The target is the ribosomal silencing factor RsfS from Anaplasma marginale: MFGGFSVPGYTELKDSVVAVLDEHSASDIVVLDVAGRCQLTEHMIIASGNSSTHVKSLVEHIKKKVSKSGKVLVEGLRDGNWVVISMEGVIVHIFRPEVRSYYRLEELWSHSSRESAQCAGA

The starting binder is a 73-residue miniprotein with three helices: GEEEEEQEEAKYAVIYYSKALGAQRRVERAAEEGDEEEERRAKRALRRVLRKARRRVSRKYAPLFEASRRVLQ

Co-folded model of the target and the binder:
Amino acid sequence: MFGGFSVPGYTELKDSVVAVLDEHSASDIVVLDVAGRCQLTEHMIIASGNSSTHVKSLVEHIKKKVSKSGKVLVEGLRDGNWVVISMEGVIVHIFRPEVRSYYRLEELWSHSSRESAQCAGA
Amino acid sequence: GEEEEEQEEAKYAVIYYSKALGAQRRVERAAEEGDEEEERRAKRALRRVLRKARRRVSRKYAPLFEASRRVLQ
Repeated sequence: MFGGFSVPGYTELKDSVVAVLDEHSASDIVVLDVAGRCQLTEHMIIASGNSSTHVKSLVEHIKKKVSKSGKVLVEGLRDGNWVVISMEGVIVHIFRPEVRSYYRLEELWSHSSRESAQCAGA
Repeated sequence: GEEEEEQEEAKYAVIYYSKALGAQRRVERAAEEGDEEEERRAKRALRRVLRKARRRVSRKYAPLFEASRRVLQ
């Protein structure tokens, strides 16, 4: 139960993005908690759209849903192959499936990998 | 304020770091496979990402891109 006025946490924002992805038929939605390895963001969401058009549509729905939570930055929208959406505390990667398999971004953020990705602050 | 500026900087840094990691991985894979044409394409993509990062990402995050820059040398 939520009560009183409080600053929303990034978990609530992350949950909103996941809900949009699910509602609009994104596939293979993965959520990674990267707060322990990254000072730049807390949640990383990776998902697939079945075509460039679907990927672009997912992006537009996410932007609409989170528009009141602050400025959203988007990179890679033109091609619709790998779009990255950055917002406060949350980063979203939306891929076409074959592009996702090519980059294997999840492996870079694996807890058990000696070569895991990290983003320490300056 | 300062907090909003820090958040904006972080949003840019994480986007371009993600793209640079992807492009770097693409270069490394092409080199391992001996695919000379793909390696050239991947290096061009990485150069474009690093050029954008230089313009849009605060200099304090430059170390995030060190490995990617090395791949091009």

The binder lays its first helix across target strands bearing L73, E75, W82, V84, S86, I91 and H93. Target loop residues L40, K71 and E88 lie near the early turns of that helix, the stretch from Y102 to W109 meets its later turns, and the target's tail reaches the binder's third helix. All structures and binding changes here are computed, not measured in a laboratory. Each variant is made from the best design so far, called the template, and compared with it.

Binder A13, in the first helix, only grazes target L40. Does the A13G variant bind less well than the template?

Result: Yes, it is predicted to bind less well. Glycine grazes L40 too, so the contacts offer no explanation. Its flexibility may weaken the helix.

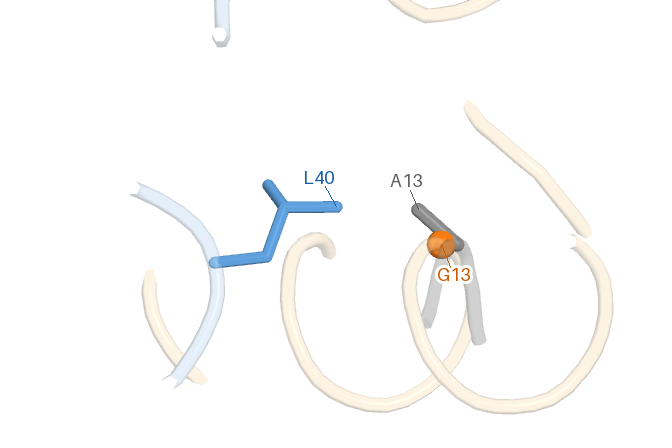
A13G beside target L40, with the old side chain gray, the new one orange and target residues blue. Only one of the repeated predictions is pictured each time, with dashes for its possible hydrogen bonds; only those that persist from model to model count as bonds in the text.

Binder S18, farther along the helix, brushes target W82, I91 and H93. What is your call on S18A: keep, cut or indifferent?

Result: Cut; predicted binding worsens greatly. Alanine has the same faint contacts, but binder Y17 loses target W109 and binder L64 loses target C119. The serine hydroxyl may help seat this template, though it shows no hydrogen bond to the target.

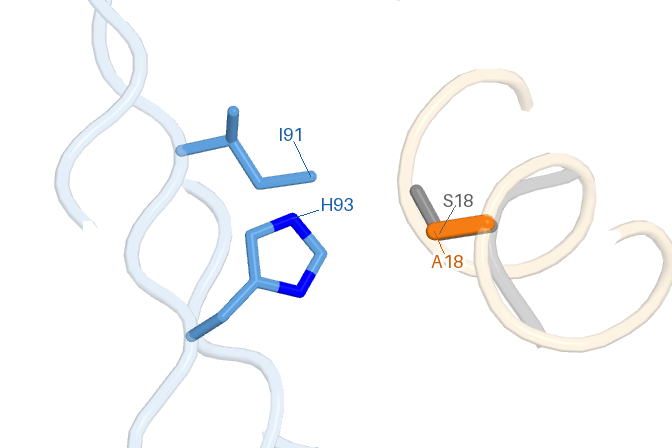
S18A with target I91 and H93.

Binder K52, in the second helix, forms a salt bridge with target E75, while L64, in the third, rests against target C119. Would a variant with K52Y and L64I be preferred over the template?

Result: No, the template is predicted to bind better. I64 still meets C119, but Y52 finds no lasting partner. The lost salt bridge is a plausible cause, although the substitutions are not tested separately.

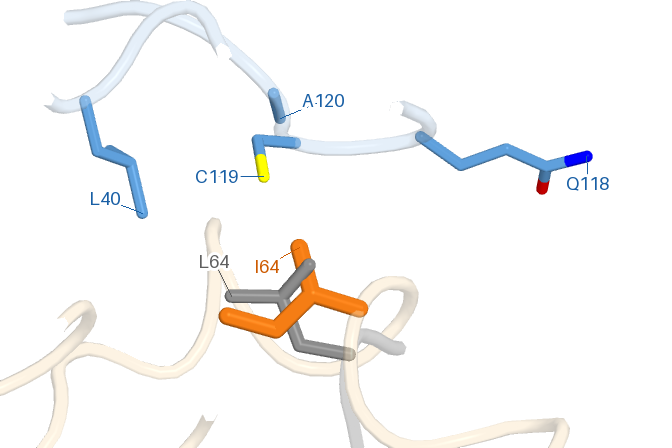
L64I with target L40, Q118, C119 and A120.

Binder K11 lies against target L73, S86 and M87. It hydrogen-bonds to the backbone of target K71, and its own backbone bonds to S86. Is K11F harmful or helpful?

Result: Very harmful, the prediction suggests. Phenylalanine keeps those neighbours and also leans on target E88, but the hydrogen bonds to K71 and S86 vanish, and binder A10 leaves target L40. Added bulk seems a poor trade for polar bonds here.

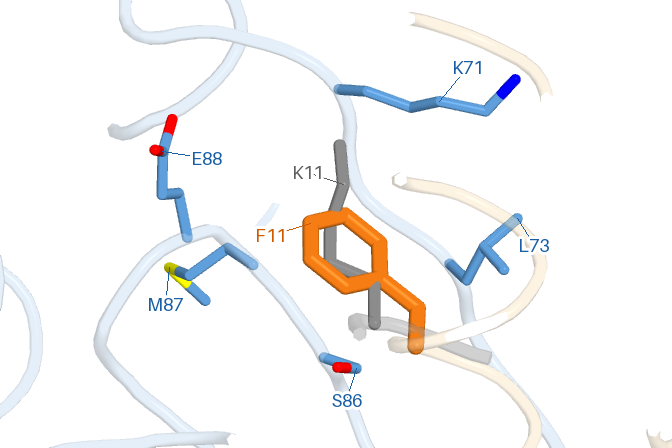
K11F among target K71, L73, S86, M87 and E88.

K11Y replaces the same lysine, bonded to target K71 and S86, with a ring bearing a hydroxyl. May I ask whether this is bad news for binding?

Result: Yes, modelled binding falls, though less severely than with phenylalanine. Tyrosine also gives up the bonds to K71 and S86, but forms one to the backbone of target E88, which may partly compensate.

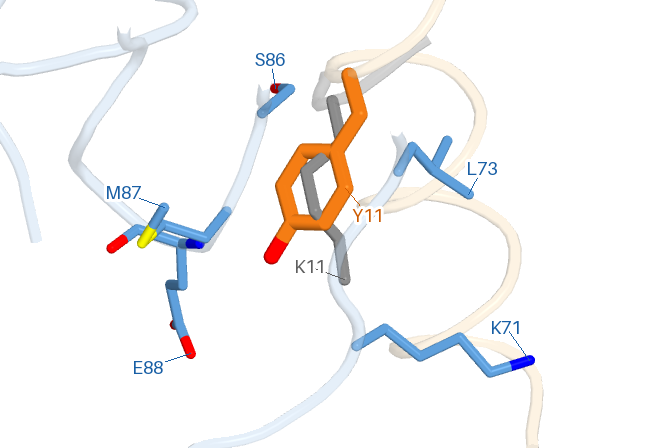
K11Y among target K71, L73, S86, M87 and E88.

Binder A10 touches target L40. Binder K19 lies along target E75, W82 and V84 and hydrogen-bonds to the W82 backbone. Does a variant with A10I and K19V bind less well than the template?

Result: Yes, predicted binding is far weaker, and the binder cannot be placed reliably. Valine lacks lysine's reach and charge, isoleucine may crowd L40, and both branch near the backbone, which helices tend to disfavor. Either substitution could be responsible.

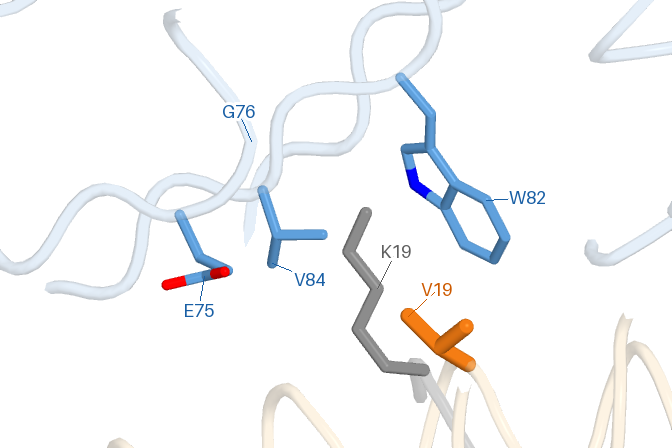
K19V with target E75, G76, W82 and V84.

S18G removes the binder side chain that lightly touches target W82, I91 and H93. Keep, cut or indifferent?

Result: Cut; computed binding drops sharply, leaving no dependable model of the complex. Together with the alanine variant, this suggests that the present template relies on serine here. Glycine may also loosen the middle of the helix.

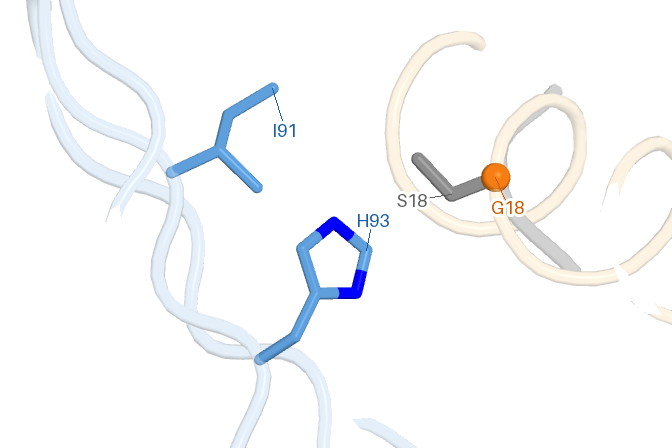
S18G with target I91 and H93.

Binder R26, late in the first helix, leans on target Y102. Would the R26W variant be preferred over the template?

Result: No; neither is predicted to bind better, so arginine stays. Tryptophan reaches target Y103 as well as Y102, but elsewhere the backbone of binder K11 loses its bond to target S86. Gains and losses may cancel.

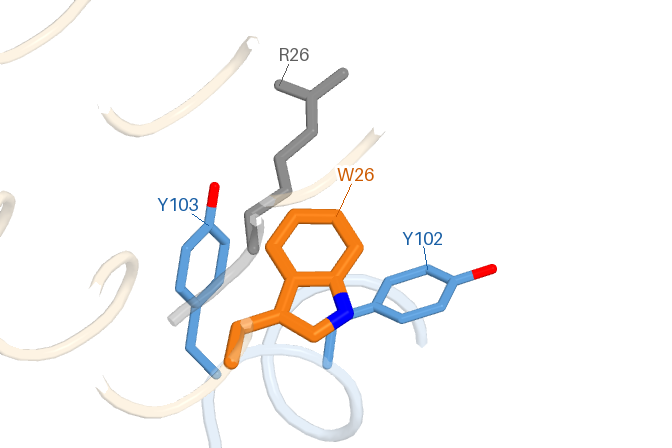
R26W beside target Y102 and Y103.

Binder K11 bonds to target K71 and S86, and one turn along, I15 sits against target L73, E75 and S86. Is combining K11Q with I15S harmful or helpful?

Result: Apparently very harmful to predicted binding, with no trustworthy placement of the binder. Serine would remove much of the nonpolar surface that isoleucine offers the target strands, but this pair alone cannot show which substitution is at fault.

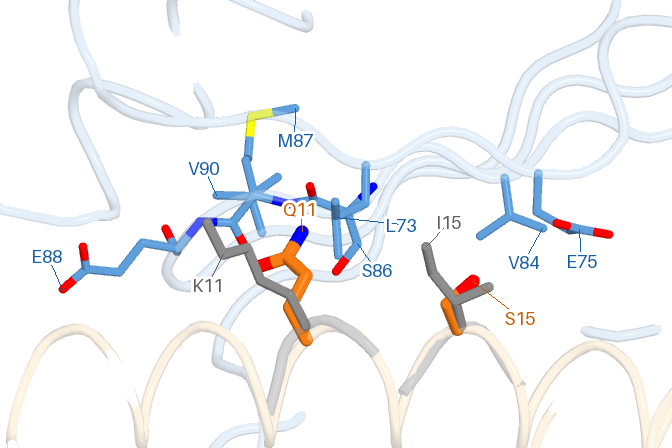
K11Q and I15S laid onto the template's pose, with target L73, E75, V84, S86, M87, E88 and V90.

R26E reverses the charge of the binder residue resting on target Y102. Is that bad news for binding?

Result: Yes, binding is expected to weaken. Glutamate touches target Y102 and Y103, as tryptophan does, so the contacts do not explain the decline. Perhaps arginine and tryptophan both suit these aromatic rings better than a short, negative side chain.

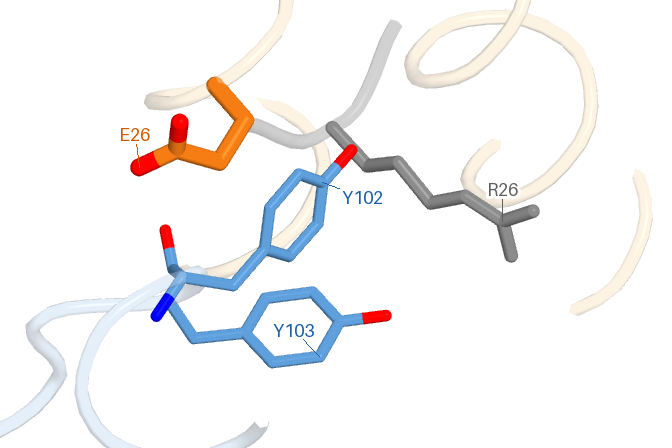
R26E beside target Y102 and Y103.

Binder E8, early in the first helix, makes a salt bridge with target K71. Does the E8L variant bind less well than the template?

Result: No, it is predicted to bind about as well, and the template stands. Leucine settles against target K71 and L73. Either this packing replaces the salt bridge, or the bridge contributes little.

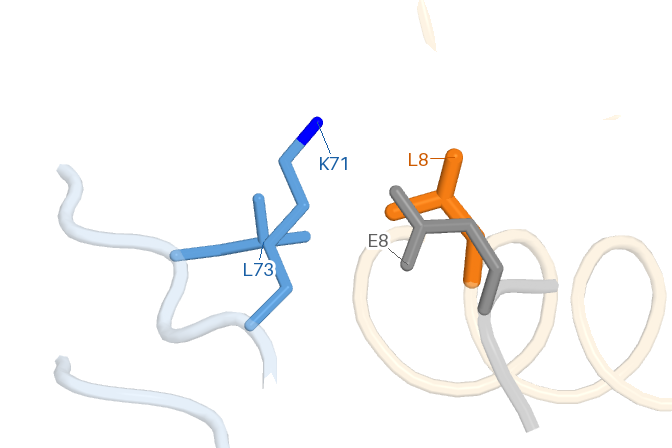
E8L with target K71 and L73.

Binder S18 skims target W82, I91 and H93, while K19 contacts target E75 and V84 and bonds to the W82 backbone. What is your call on S18N with K19R: keep, cut or indifferent?

Result: Cut; modelled binding is far worse, and no reliable arrangement emerges. Both substitutions preserve polarity or charge while adding size, so crowding is a reasonable guess. Their separate effects are unknown.

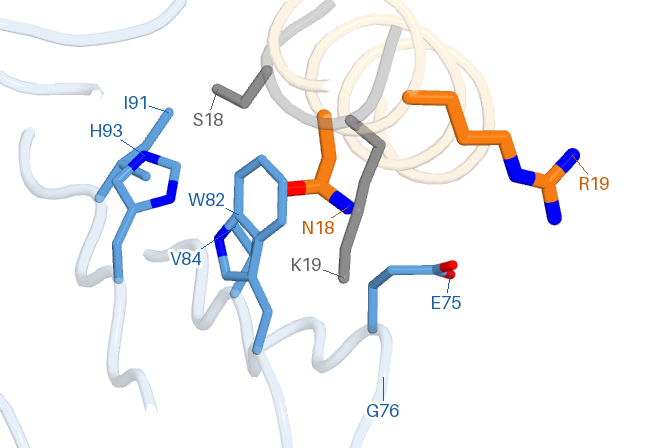
S18N and K19R with target E75, G76, W82, V84, I91 and H93.

Binder Y12 rests against target L73. Would the Y12L variant be preferred for engaging the target?

Result: No; the two are about level in predicted binding, and tyrosine stays. Leucine also covers L73, suggesting that this contact needs nonpolar surface more than an aromatic ring.

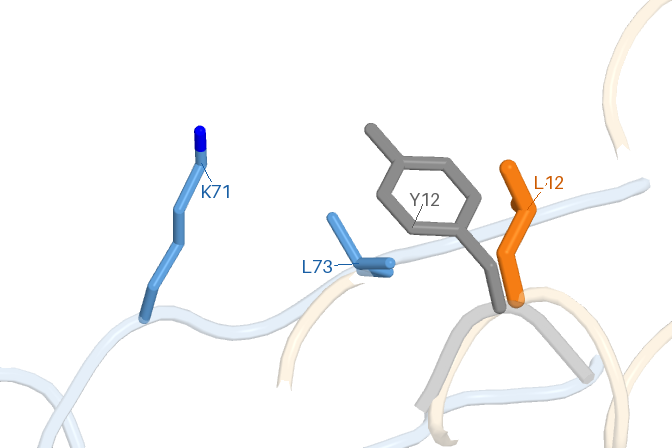
Y12L with target K71 and L73.

E8Q removes the binder charge paired with target K71 while keeping a similar shape. Is it harmful or helpful?

Result: Neither, going by the prediction, so E8 remains. Glutamine makes only glancing contact with target K71 and L73. Since it offers neither the salt bridge nor leucine's packing, this position probably contributes little.

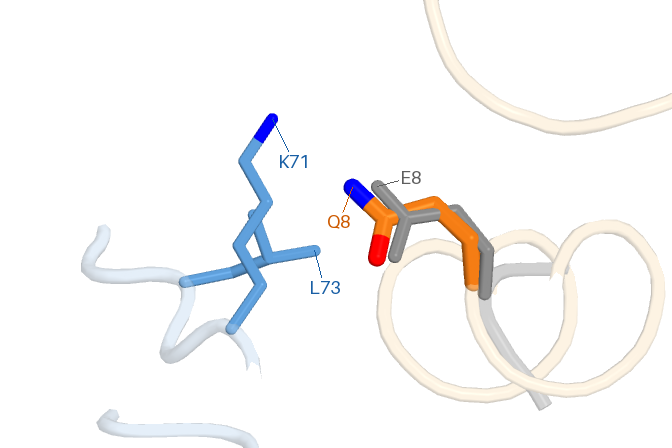
E8Q with target K71 and L73.

Now take K11Q alone, replacing the binder lysine that lies against target L73, S86 and M87 and bonds to the K71 backbone. Would you say this is bad news for binding?

Result: No, it is good news: predicted binding improves, and this variant becomes the template. Glutamine preserves lysine's contacts and adds a hydrogen bond to the S86 backbone. An amide can both donate and accept hydrogen bonds, which likely suits this exposed backbone better than lysine or either ring. This also points to I15S as the problem in the earlier pair.

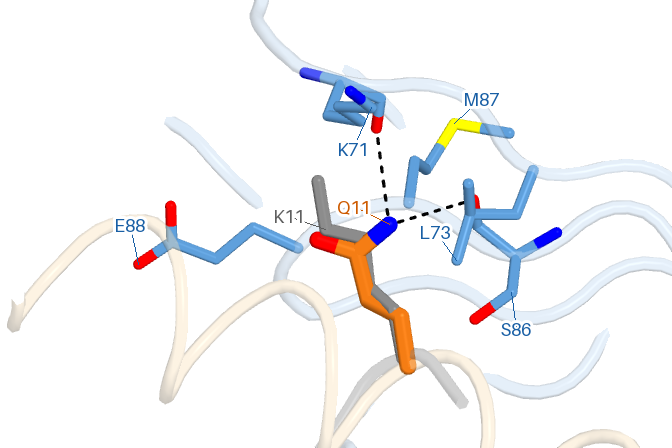
K11Q among target K71, L73, S86, M87 and E88.

Binder Y17 nestles against target W109, Q118 and C119 and hydrogen-bonds to the Q118 backbone. Does the Y17F variant bind less well than the new template?

Result: No, computed binding is about the same, and Y17 is retained. Phenylalanine keeps the packing without the hydrogen bond, so the hydroxyl appears dispensable.

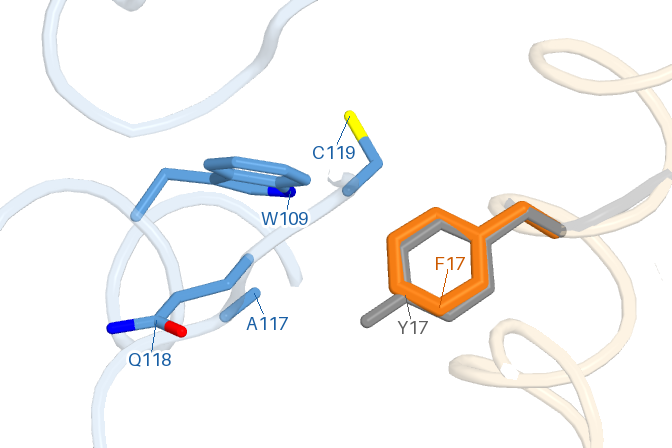
Y17F with target W109, A117, Q118 and C119.

Binder G22, within the first helix, scarcely reaches target W82 and Y103. Your call on G22P: keep, cut or indifferent?

Result: Keep; predicted binding improves, and P22 joins Q11 in the template. Proline fits against target W82, Y103, L105 and L108, and binder S18 gains a hydrogen bond to target H93, although binder Q11 and R25 lose some bonding. Proline usually disrupts helices, but filling this hydrophobic hollow seems to outweigh any such cost.

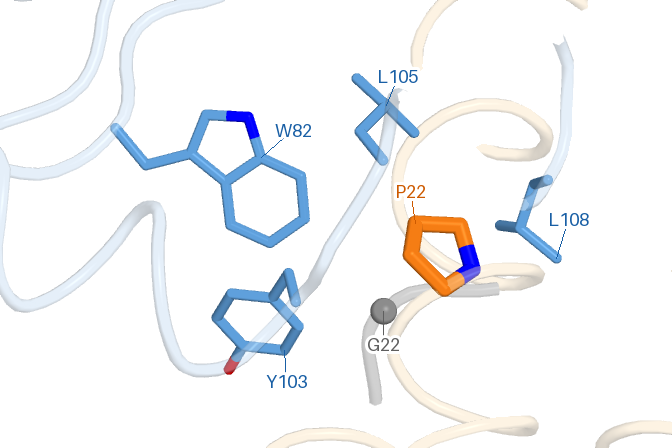
G22P among target W82, Y103, L105 and L108.

Binder Y12 touches target L73. Binder R29 hydrogen-bonds to the backbone of target Y102 and lies against target R104, another positive residue. Would a variant with Y12W and R29E be preferred over the template?

Result: Yes, it is predicted to bind better, and both substitutions enter the template. W12 still covers L73, E29 forms a salt bridge with R104, and binder R25 regains bonds to the backbones of target Y103 and R104. Turning repulsion into attraction is a plausible reason, but neither substitution is tested alone, so the credit cannot be assigned.

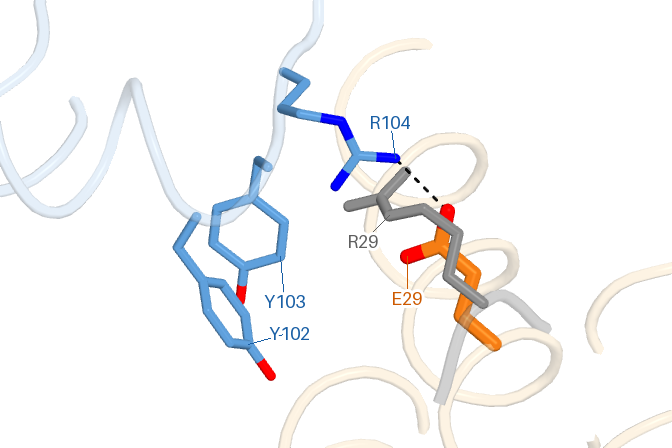
R29E with target Y102, Y103 and R104.

In this template, binder S18 hydrogen-bonds to target H93. Is S18G harmful or helpful here?

Result: Apparently neither; modelled binding is about level, and serine stays. Glycine only brushes target W82, H93 and L105, while binder K19 gains packing against target E75 and a bond to the W82 backbone. The same substitution is very costly in the starting design, so the intervening changes probably hold the helix well enough to spare the serine.

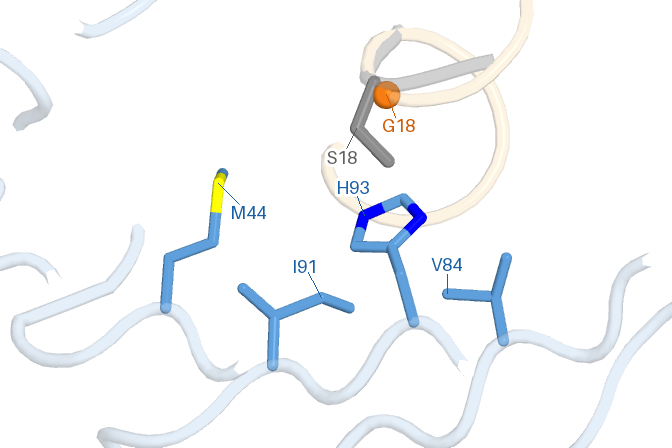
S18G with target M44, V84, I91 and H93.

The best design carries K11Q, Y12W, G22P and R29E. Its interface is modelled with confidence, and it is predicted to bind far better than the start. Its sequence is: GEEEEEQEEAQWAVIYYSKALPAQRRVEEAAEEGDEEEERRAKRALRRVLRKARRRVSRKYAPLFEASRRVLQ

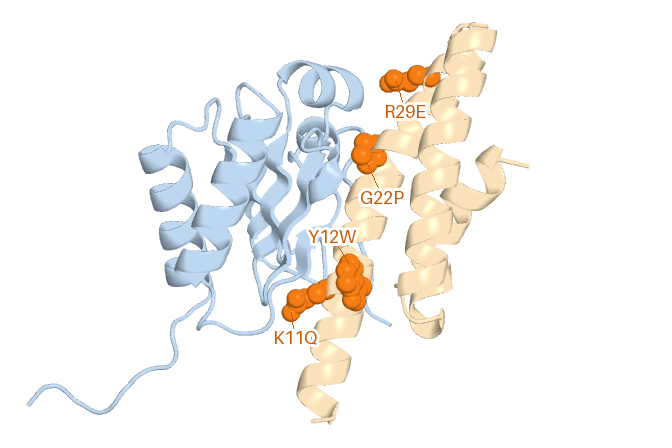
The final complex, with the target pale blue, the binder pale orange and the side chains that differ from the start as orange spheres.

Against RsfS, the predictions favor an interface carried mainly by the binder's first helix. Position 11 does best with glutamine, bonded to the backbones of target K71 and S86, and position 22 with proline, tucked among target W82, Y103, L105 and L108. Glutamate at 29, facing target R104, is favored in combination with tryptophan at 12, over target L73. The predictions also support keeping a hydrophobic residue at 15 and lysines at 19 and 52 near target E75, though that evidence comes from paired substitutions. Serine is the safest choice at 18, beside target H93, even if its importance depends on the rest of the design.

There is more freedom at binder position 8, which accepts leucine or glutamine, at 12, which accepts leucine, at 17, where phenylalanine serves as well as tyrosine, and at 26, which accepts tryptophan. The predictions disfavor phenylalanine or tyrosine at 11, glycine at 13, glutamate at 26, enlarging 18 and 19 together, and, in the starting design, trimming 18 to alanine or glycine.